Client: A leucine ringed by acidic side chains marks this site on a bacterial Smr domain-containing protein.

The target sequence is: MKGASWESPEISPPSKILNIRKKRFEEAEDMLLNWLDDLDLHEIKKATVIHGKSGGVLREMTKKTLEKDKRVTDIKNHDEKGNASLGAMSFIMNSK

The starting 90-residue minibinder is: LRRRRRRWRRRRRRRRNRFERFREILIRLLIRFEHEAASGGSEEIDQIQQELEQVVEEVESAADGDGDAEALYDRFREIFRELLRYLRAA

Backbone model:
């Protein structure tokens, strides 16, 4: 039969968009790292981080984190709609 | 020296938190599969349950920072994805 939704957050797929604007540095970094694992676990290929433009601290953290991750390719300064953006980064998740 | 210690401790804490999160996921999955196995599981479910029990033991061993974290993640991912495929097919 059709299974229950299970409602367990660990089994539900993550959003393809992560918004870390206005988060403290350590919280934003933890959110991003956990989310990348969730994307990989759920086989989500295309995703976007909204980090904002203010100060550049979250933008630089996002860039470094994505560049360091072996699963991540094709990093672009694009928003979730595919438009060029200084406040967001889009990328492709690839399993090896 | 003090800055290096802070980064080292922060990195160790993150690795521990990452695998503690995975451990919680695996335990919940194991409980769910034990429930389904008791309800008349298949040979496939029994094999998944056995693999989950082995991975939980390895996660507990690696939580203290020893072992190959990348290999453990890969095993967790494989079992998690297998579970998802099974649940979606049911």

How do they meet?

Consultant: Every structure and outcome here is computed, and none comes from a binding measurement. That leucine is the target's Leu41. The binder's third helix covers it with Phe76 and Phe80, while Tyr73, Arg77 and Arg81 engage the target's neighboring Asp40. The binder's first helix pairs arginines with the target's Glu10, Glu29, Asp30, Asp37 and Asp38.

Client: If R10W and R21T go into the binder, is the complex more or less stable?

Consultant: Far less stable, by prediction. These first-helix arginines give up salt bridges to the target's Glu29 and Asp38. Trp10 finds no lasting partner, Thr21 only grazes target residues Ser8 to Glu10, and the binder sits differently. Lost charge pairing is a likely cause.

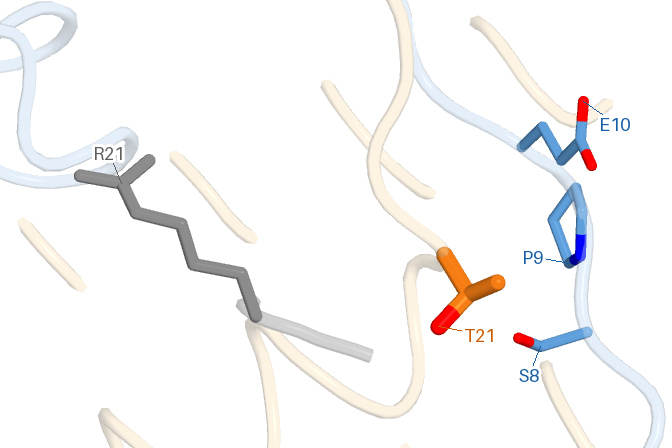
R21T near target Ser8, Pro9 and Glu10, with the old binder laid onto the new pose (old side chain gray, new orange, target residues blue). Dashes in these pictures mark polar contacts in a single prediction; only those that persist from model to model count as bonds in the text.

Client: Is the variant with L29H and F80T predicted to strengthen or weaken binding?

Consultant: To weaken it greatly. His29 keeps the leucine's contact with target Ile11 and adds Glu10, while Thr80 holds target Leu41 but loses His42. The binder's Arg88 gains hydrogen bonds, which apparently cannot offset making two hydrophobic positions polar.

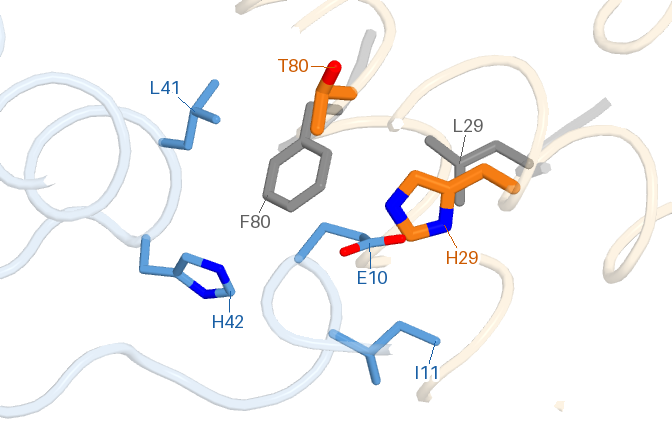
F80T and L29H with target Glu10, Ile11, Leu41 and His42.

Client: Judge R18Y with Y73N: does binding drop?

Consultant: Yes, predicted binding drops sharply. In the current lead, Arg18 pairs with target Asp37, while Tyr73 lies against Asp37 and Asp40 and hydrogen-bonds to the target's Asp40 and Arg71. The variant cannot be placed reliably, and either swap could be responsible.

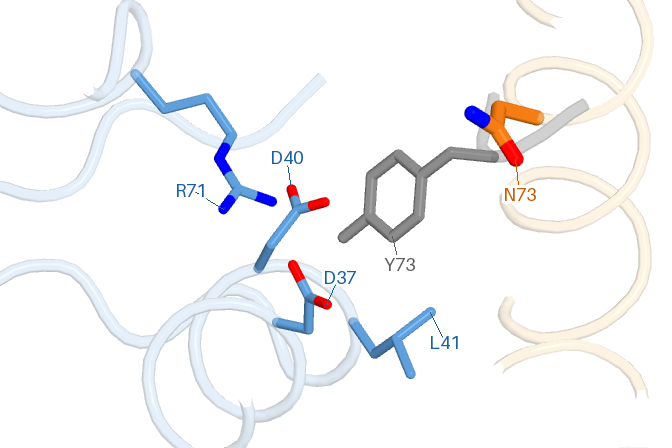
Y73N with target Asp37, Asp40, Leu41 and Arg71.

Client: Which way does binding move with F76A and R77E?

Consultant: Steeply downward in the prediction, with no dependable bound arrangement. Both original residues touch target Leu41, and Arg77 bridges to Asp40. Alanine probably removes useful packing while glutamate sets acid against acid, though their effects cannot be separated.

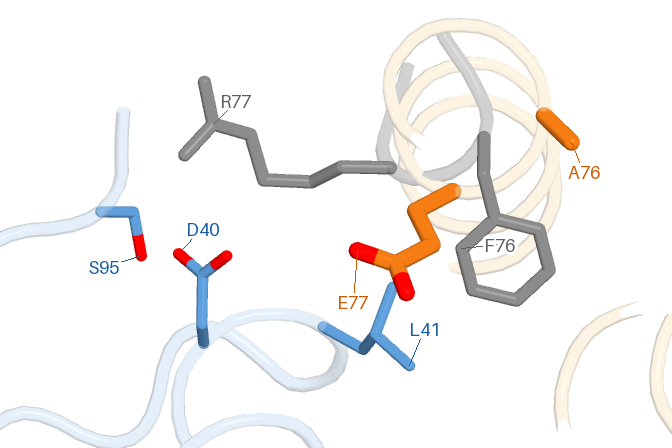
R77E and F76A with target Asp40, Leu41 and Ser95.

Client: Tell me plainly whether F80A helps or harms.

Consultant: It harms predicted binding. Alanine still touches target Leu41 but no longer reaches His42. The binder's Leu84 picks up both, while its Phe76 loses Leu41. The ring seems to fill this space better than the rearranged neighbors can.

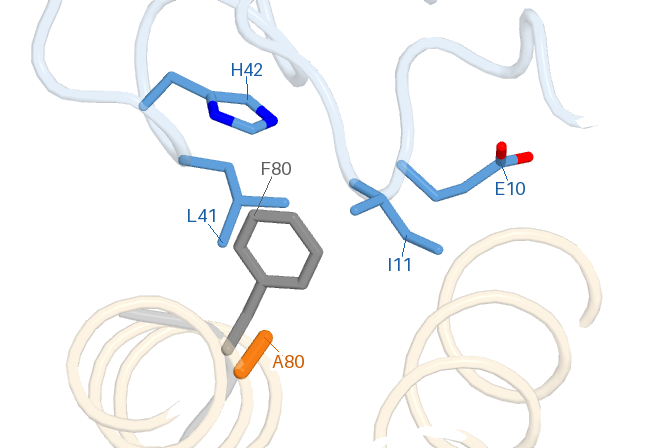
F80A with target Glu10, Ile11, Leu41 and His42.

Client: What's the effect of R77K?

Consultant: Neutral, as modelled. Lysine keeps both the salt bridge to target Asp40 and the contact with Leu41, suggesting that either long, positive side chain serves. The current lead retains arginine.

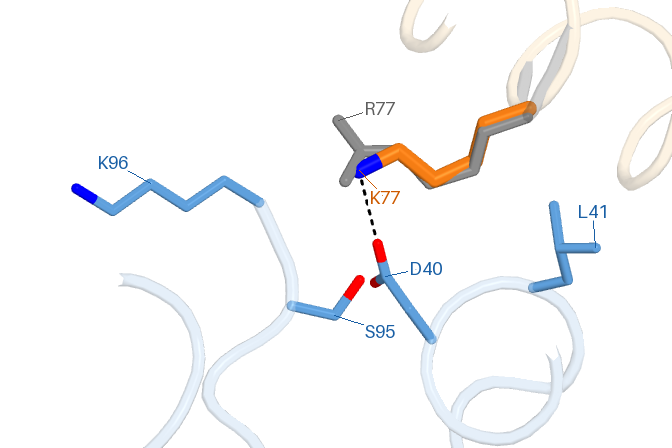
R77K with target Asp40, Leu41, Ser95 and Lys96.

Client: Would Y73R with R88Q make the complex more or less stable?

Consultant: Much less stable, the prediction says, with no trustworthy placement. Arg88 only brushes target His42, whereas Tyr73 is closely engaged with the target's Asp37, Asp40 and Arg71. That makes the tyrosine the likelier loss, although this pair cannot prove it.

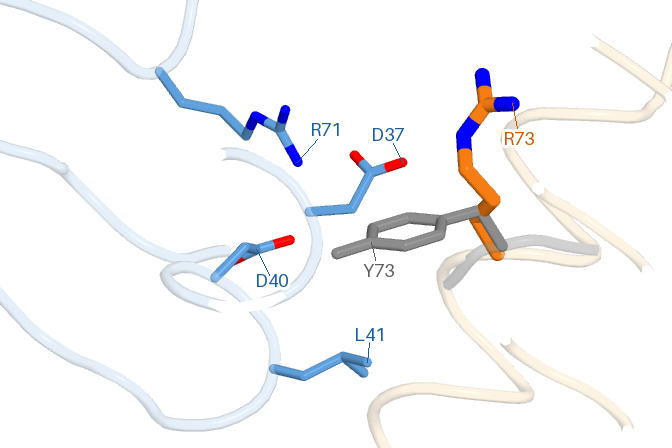
Y73R with target Asp37, Asp40, Leu41 and Arg71.

Client: Should R18E with F80H strengthen or weaken binding?

Consultant: It is predicted to weaken it severely, leaving the new contacts uncertain. Glutamate replaces a partner of target Asp37 with a like charge, and histidine brings a more polar ring to the position covering the target's Leu41 and His42. Both could hurt.

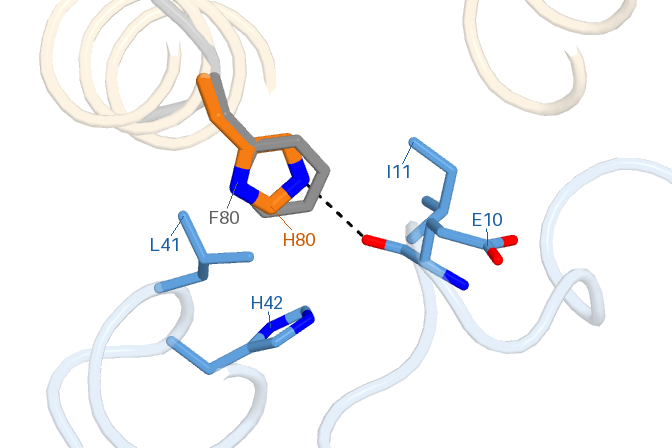
F80H with target Glu10, Ile11, Leu41 and His42.

Client: Judge R14I: does binding drop?

Consultant: No, predicted binding climbs. This first-helix position trades salt bridges with target Glu29 and Asp30 for packing against Leu33. Exposed salt bridges compete with water, so covering a hydrophobic side chain may be worth more. This variant becomes the current lead.

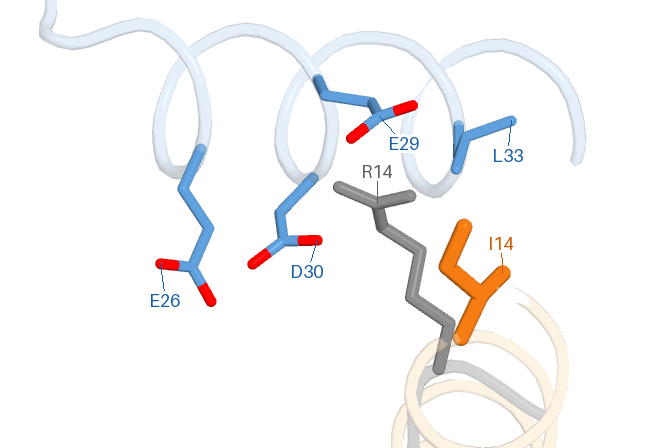
R14I with target Glu26, Glu29, Asp30 and Leu33.

Client: In which direction do R21M, R77A and L83H take binding?

Consultant: Far downward, as computed, and no clear binding geometry emerges. The swaps remove the charges that pair with target Asp38 and Asp40. The binder's Leu83 has no consistent target contact, so any effect of histidine there may be indirect.

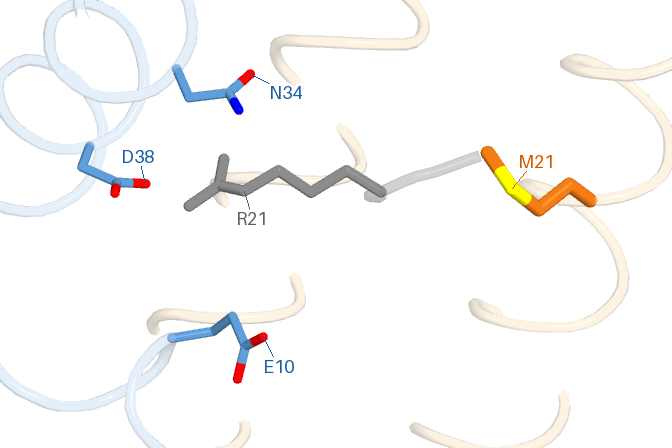
R21M, laid onto the earlier design's pose, with target Glu10, Asn34 and Asp38.

Client: Does R21H with R28A help or harm?

Consultant: It harms predicted binding badly. The current lead's Arg21 and Arg28 form salt bridges with target Asp38 and Glu10, and the variant has no settled position. Removing both may leave this design's first helix poorly anchored.

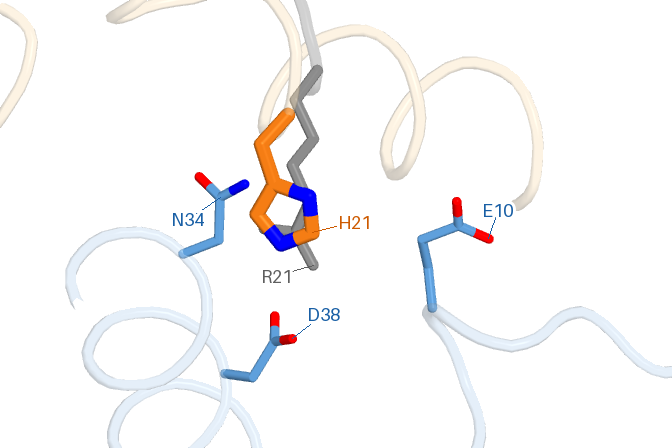
R21H, laid onto the earlier design's pose, with target Glu10, Asn34 and Asp38.

Client: And the effect of H35R?

Consultant: Neutral, by prediction. His35 has no regular partner, and arginine merely skims target Trp6 and Glu7, while the binder's Phe80 loses a contact with target Glu10. The position looks peripheral, and the current lead is unchanged.

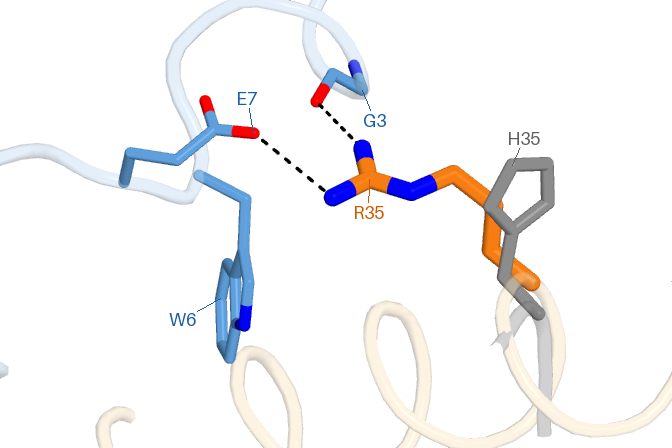
H35R with target Gly3, Trp6 and Glu7.

Client: If N17S, R21H and H35R go in together, is the complex more or less stable?

Consultant: More stable in the prediction, so all three join the current lead. Where Asn17 hardly reaches target Asp30, Ser17 rests against it and hydrogen-bonds to Asn34. His21 lies against target Asn34 and Asp38, replacing the salt bridge to Asp38 with a hydrogen bond. Arg35 makes no lasting contact, while the binder's Tyr73 and Leu87 gain some. Shorter polar side chains may let the helices seat better, but no single swap can take the credit.

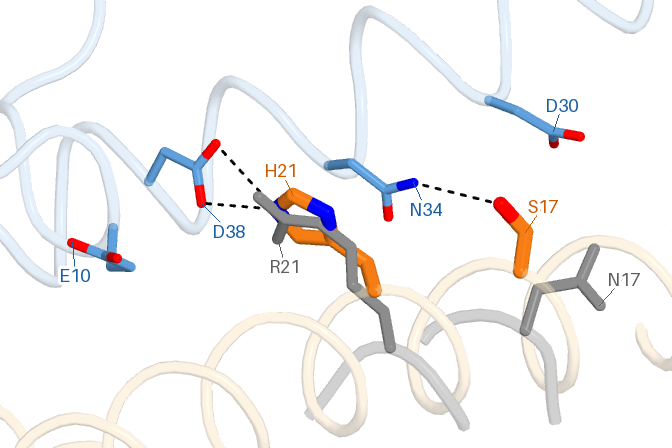
R21H and N17S with target Glu10, Asp30, Asn34 and Asp38.

Client: Is F22W with R28A predicted to strengthen or weaken binding?

Consultant: To strengthen it, and both swaps are carried forward. Phe22 simply leans on target Asp37, whereas tryptophan, with its ring NH, hydrogen-bonds to it. Ala28 touches target Glu10, as Arg28 does in the preceding lead. That arginine is by now no longer in a salt bridge, which may make it easier to spare. His21 and Ala28 fare badly as an earlier pair yet coexist here, so their surroundings appear to matter.

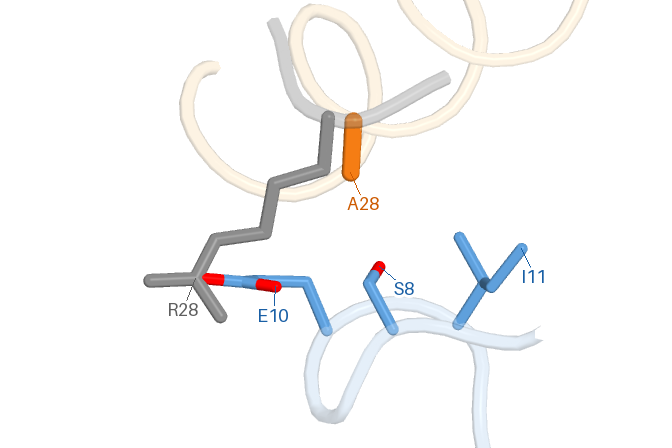
R28A with target Ser8, Glu10 and Ile11.

Client: Judge R32W: does binding drop?

Consultant: Yes, computed binding drops a long way, with no convincing placement. Arg32, on the first helix, has only a glancing contact with target Trp6, so the contacts do not explain a loss this large.

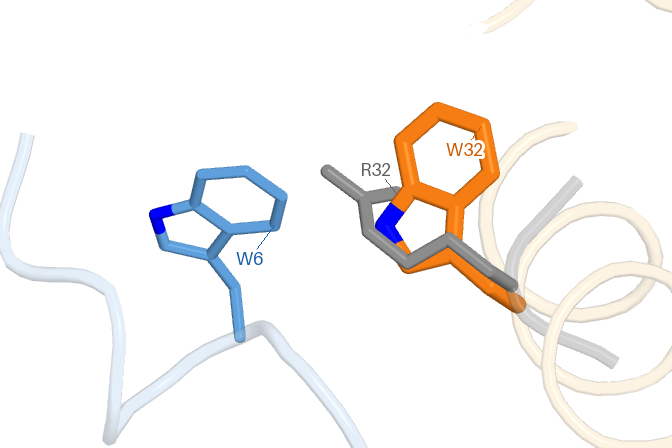
R32W, laid onto the earlier design's pose, with target Trp6.

Client: Which way does R77L move binding?

Consultant: Sharply downward, as predicted, and the bound arrangement becomes uncertain. Arg77 bridges to target Asp40 and lies against Leu41 and Lys96. Leucine would remove the like charge beside the target's Lys96, but also the salt bridge. Since lysine is tolerated at this position, the positive charge is probably what counts.

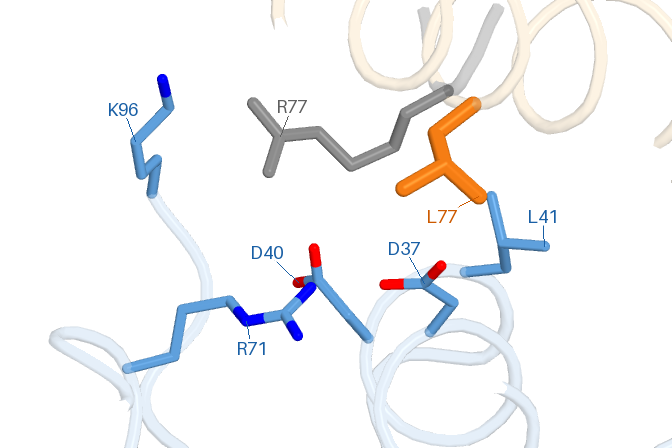
R77L, laid onto the earlier design's pose, with target Asp40, Leu41 and Lys96.

Client: Do R13Y, R77M and R81K help or harm?

Consultant: They harm predicted binding greatly, leaving no reliable fit. Arg13 bridges to target Glu29 and Asp30, Arg77 to Asp40, and Arg81 to Asp40 and Glu43. Two of those positive charges vanish, and lysine may not reproduce Arg81's hydrogen bonds to the target's Ser95 and Asp40 backbone. The blame cannot be divided.

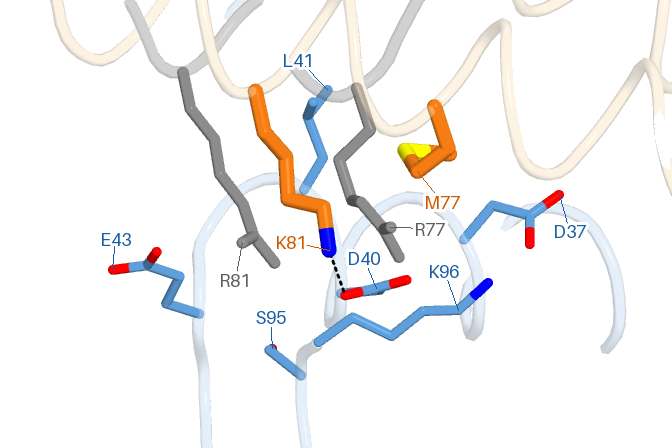
R81K and R77M with target Asp40, Leu41, Glu43 and Ser95.

Client: Which design comes out best overall?

Consultant: The one carrying R14I, N17S, R21H, F22W, R28A and H35R. It is predicted to bind far better than the start, with a confidently modelled interface.

Its sequence is: LRRRRRRWRRRRRIRRSRFEHWREILIALLIRFEREAASGGSEEIDQIQQELEQVVEEVESAADGDGDAEALYDRFREIFRELLRYLRAA

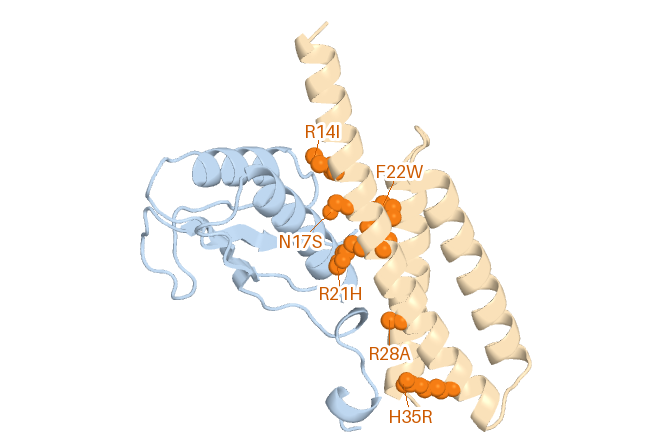
The whole final complex, with the target pale blue, the binder pale orange and side chains that differ from the start as orange spheres.

Client: So what does this target want from a binder?

Consultant: On the binder's third helix, the predictions favor aromatic rings at positions 73, 76 and 80 around target Leu41, with Tyr73 also supplying hydrogen bonds. Beside them belong arginine or lysine at 77 and arginine at 81, facing target Asp40 and Glu43. Single swaps support the choices at 77 and 80; the others rest on contacts and combined swaps.

On the first helix, they favor a hydrophobic residue at 14 against target Leu33. As parts of combinations, they also favor serine at 17, histidine at 21 and tryptophan at 22, which hydrogen-bond to the target's Asn34, Asp38 and Asp37 respectively. The binder's arginines at 10, 13 and 18 keep their salt bridges.

They disfavor shrinking the binder's Phe80, removing the positive charge at 77 and putting tryptophan at 32, and variants that set an acid opposite target Asp37 or Asp40 fare poorly. Acidic as this site is, the best predicted binding comes from mixing well-placed positive charges with hydrophobic packing and neutral hydrogen bonds.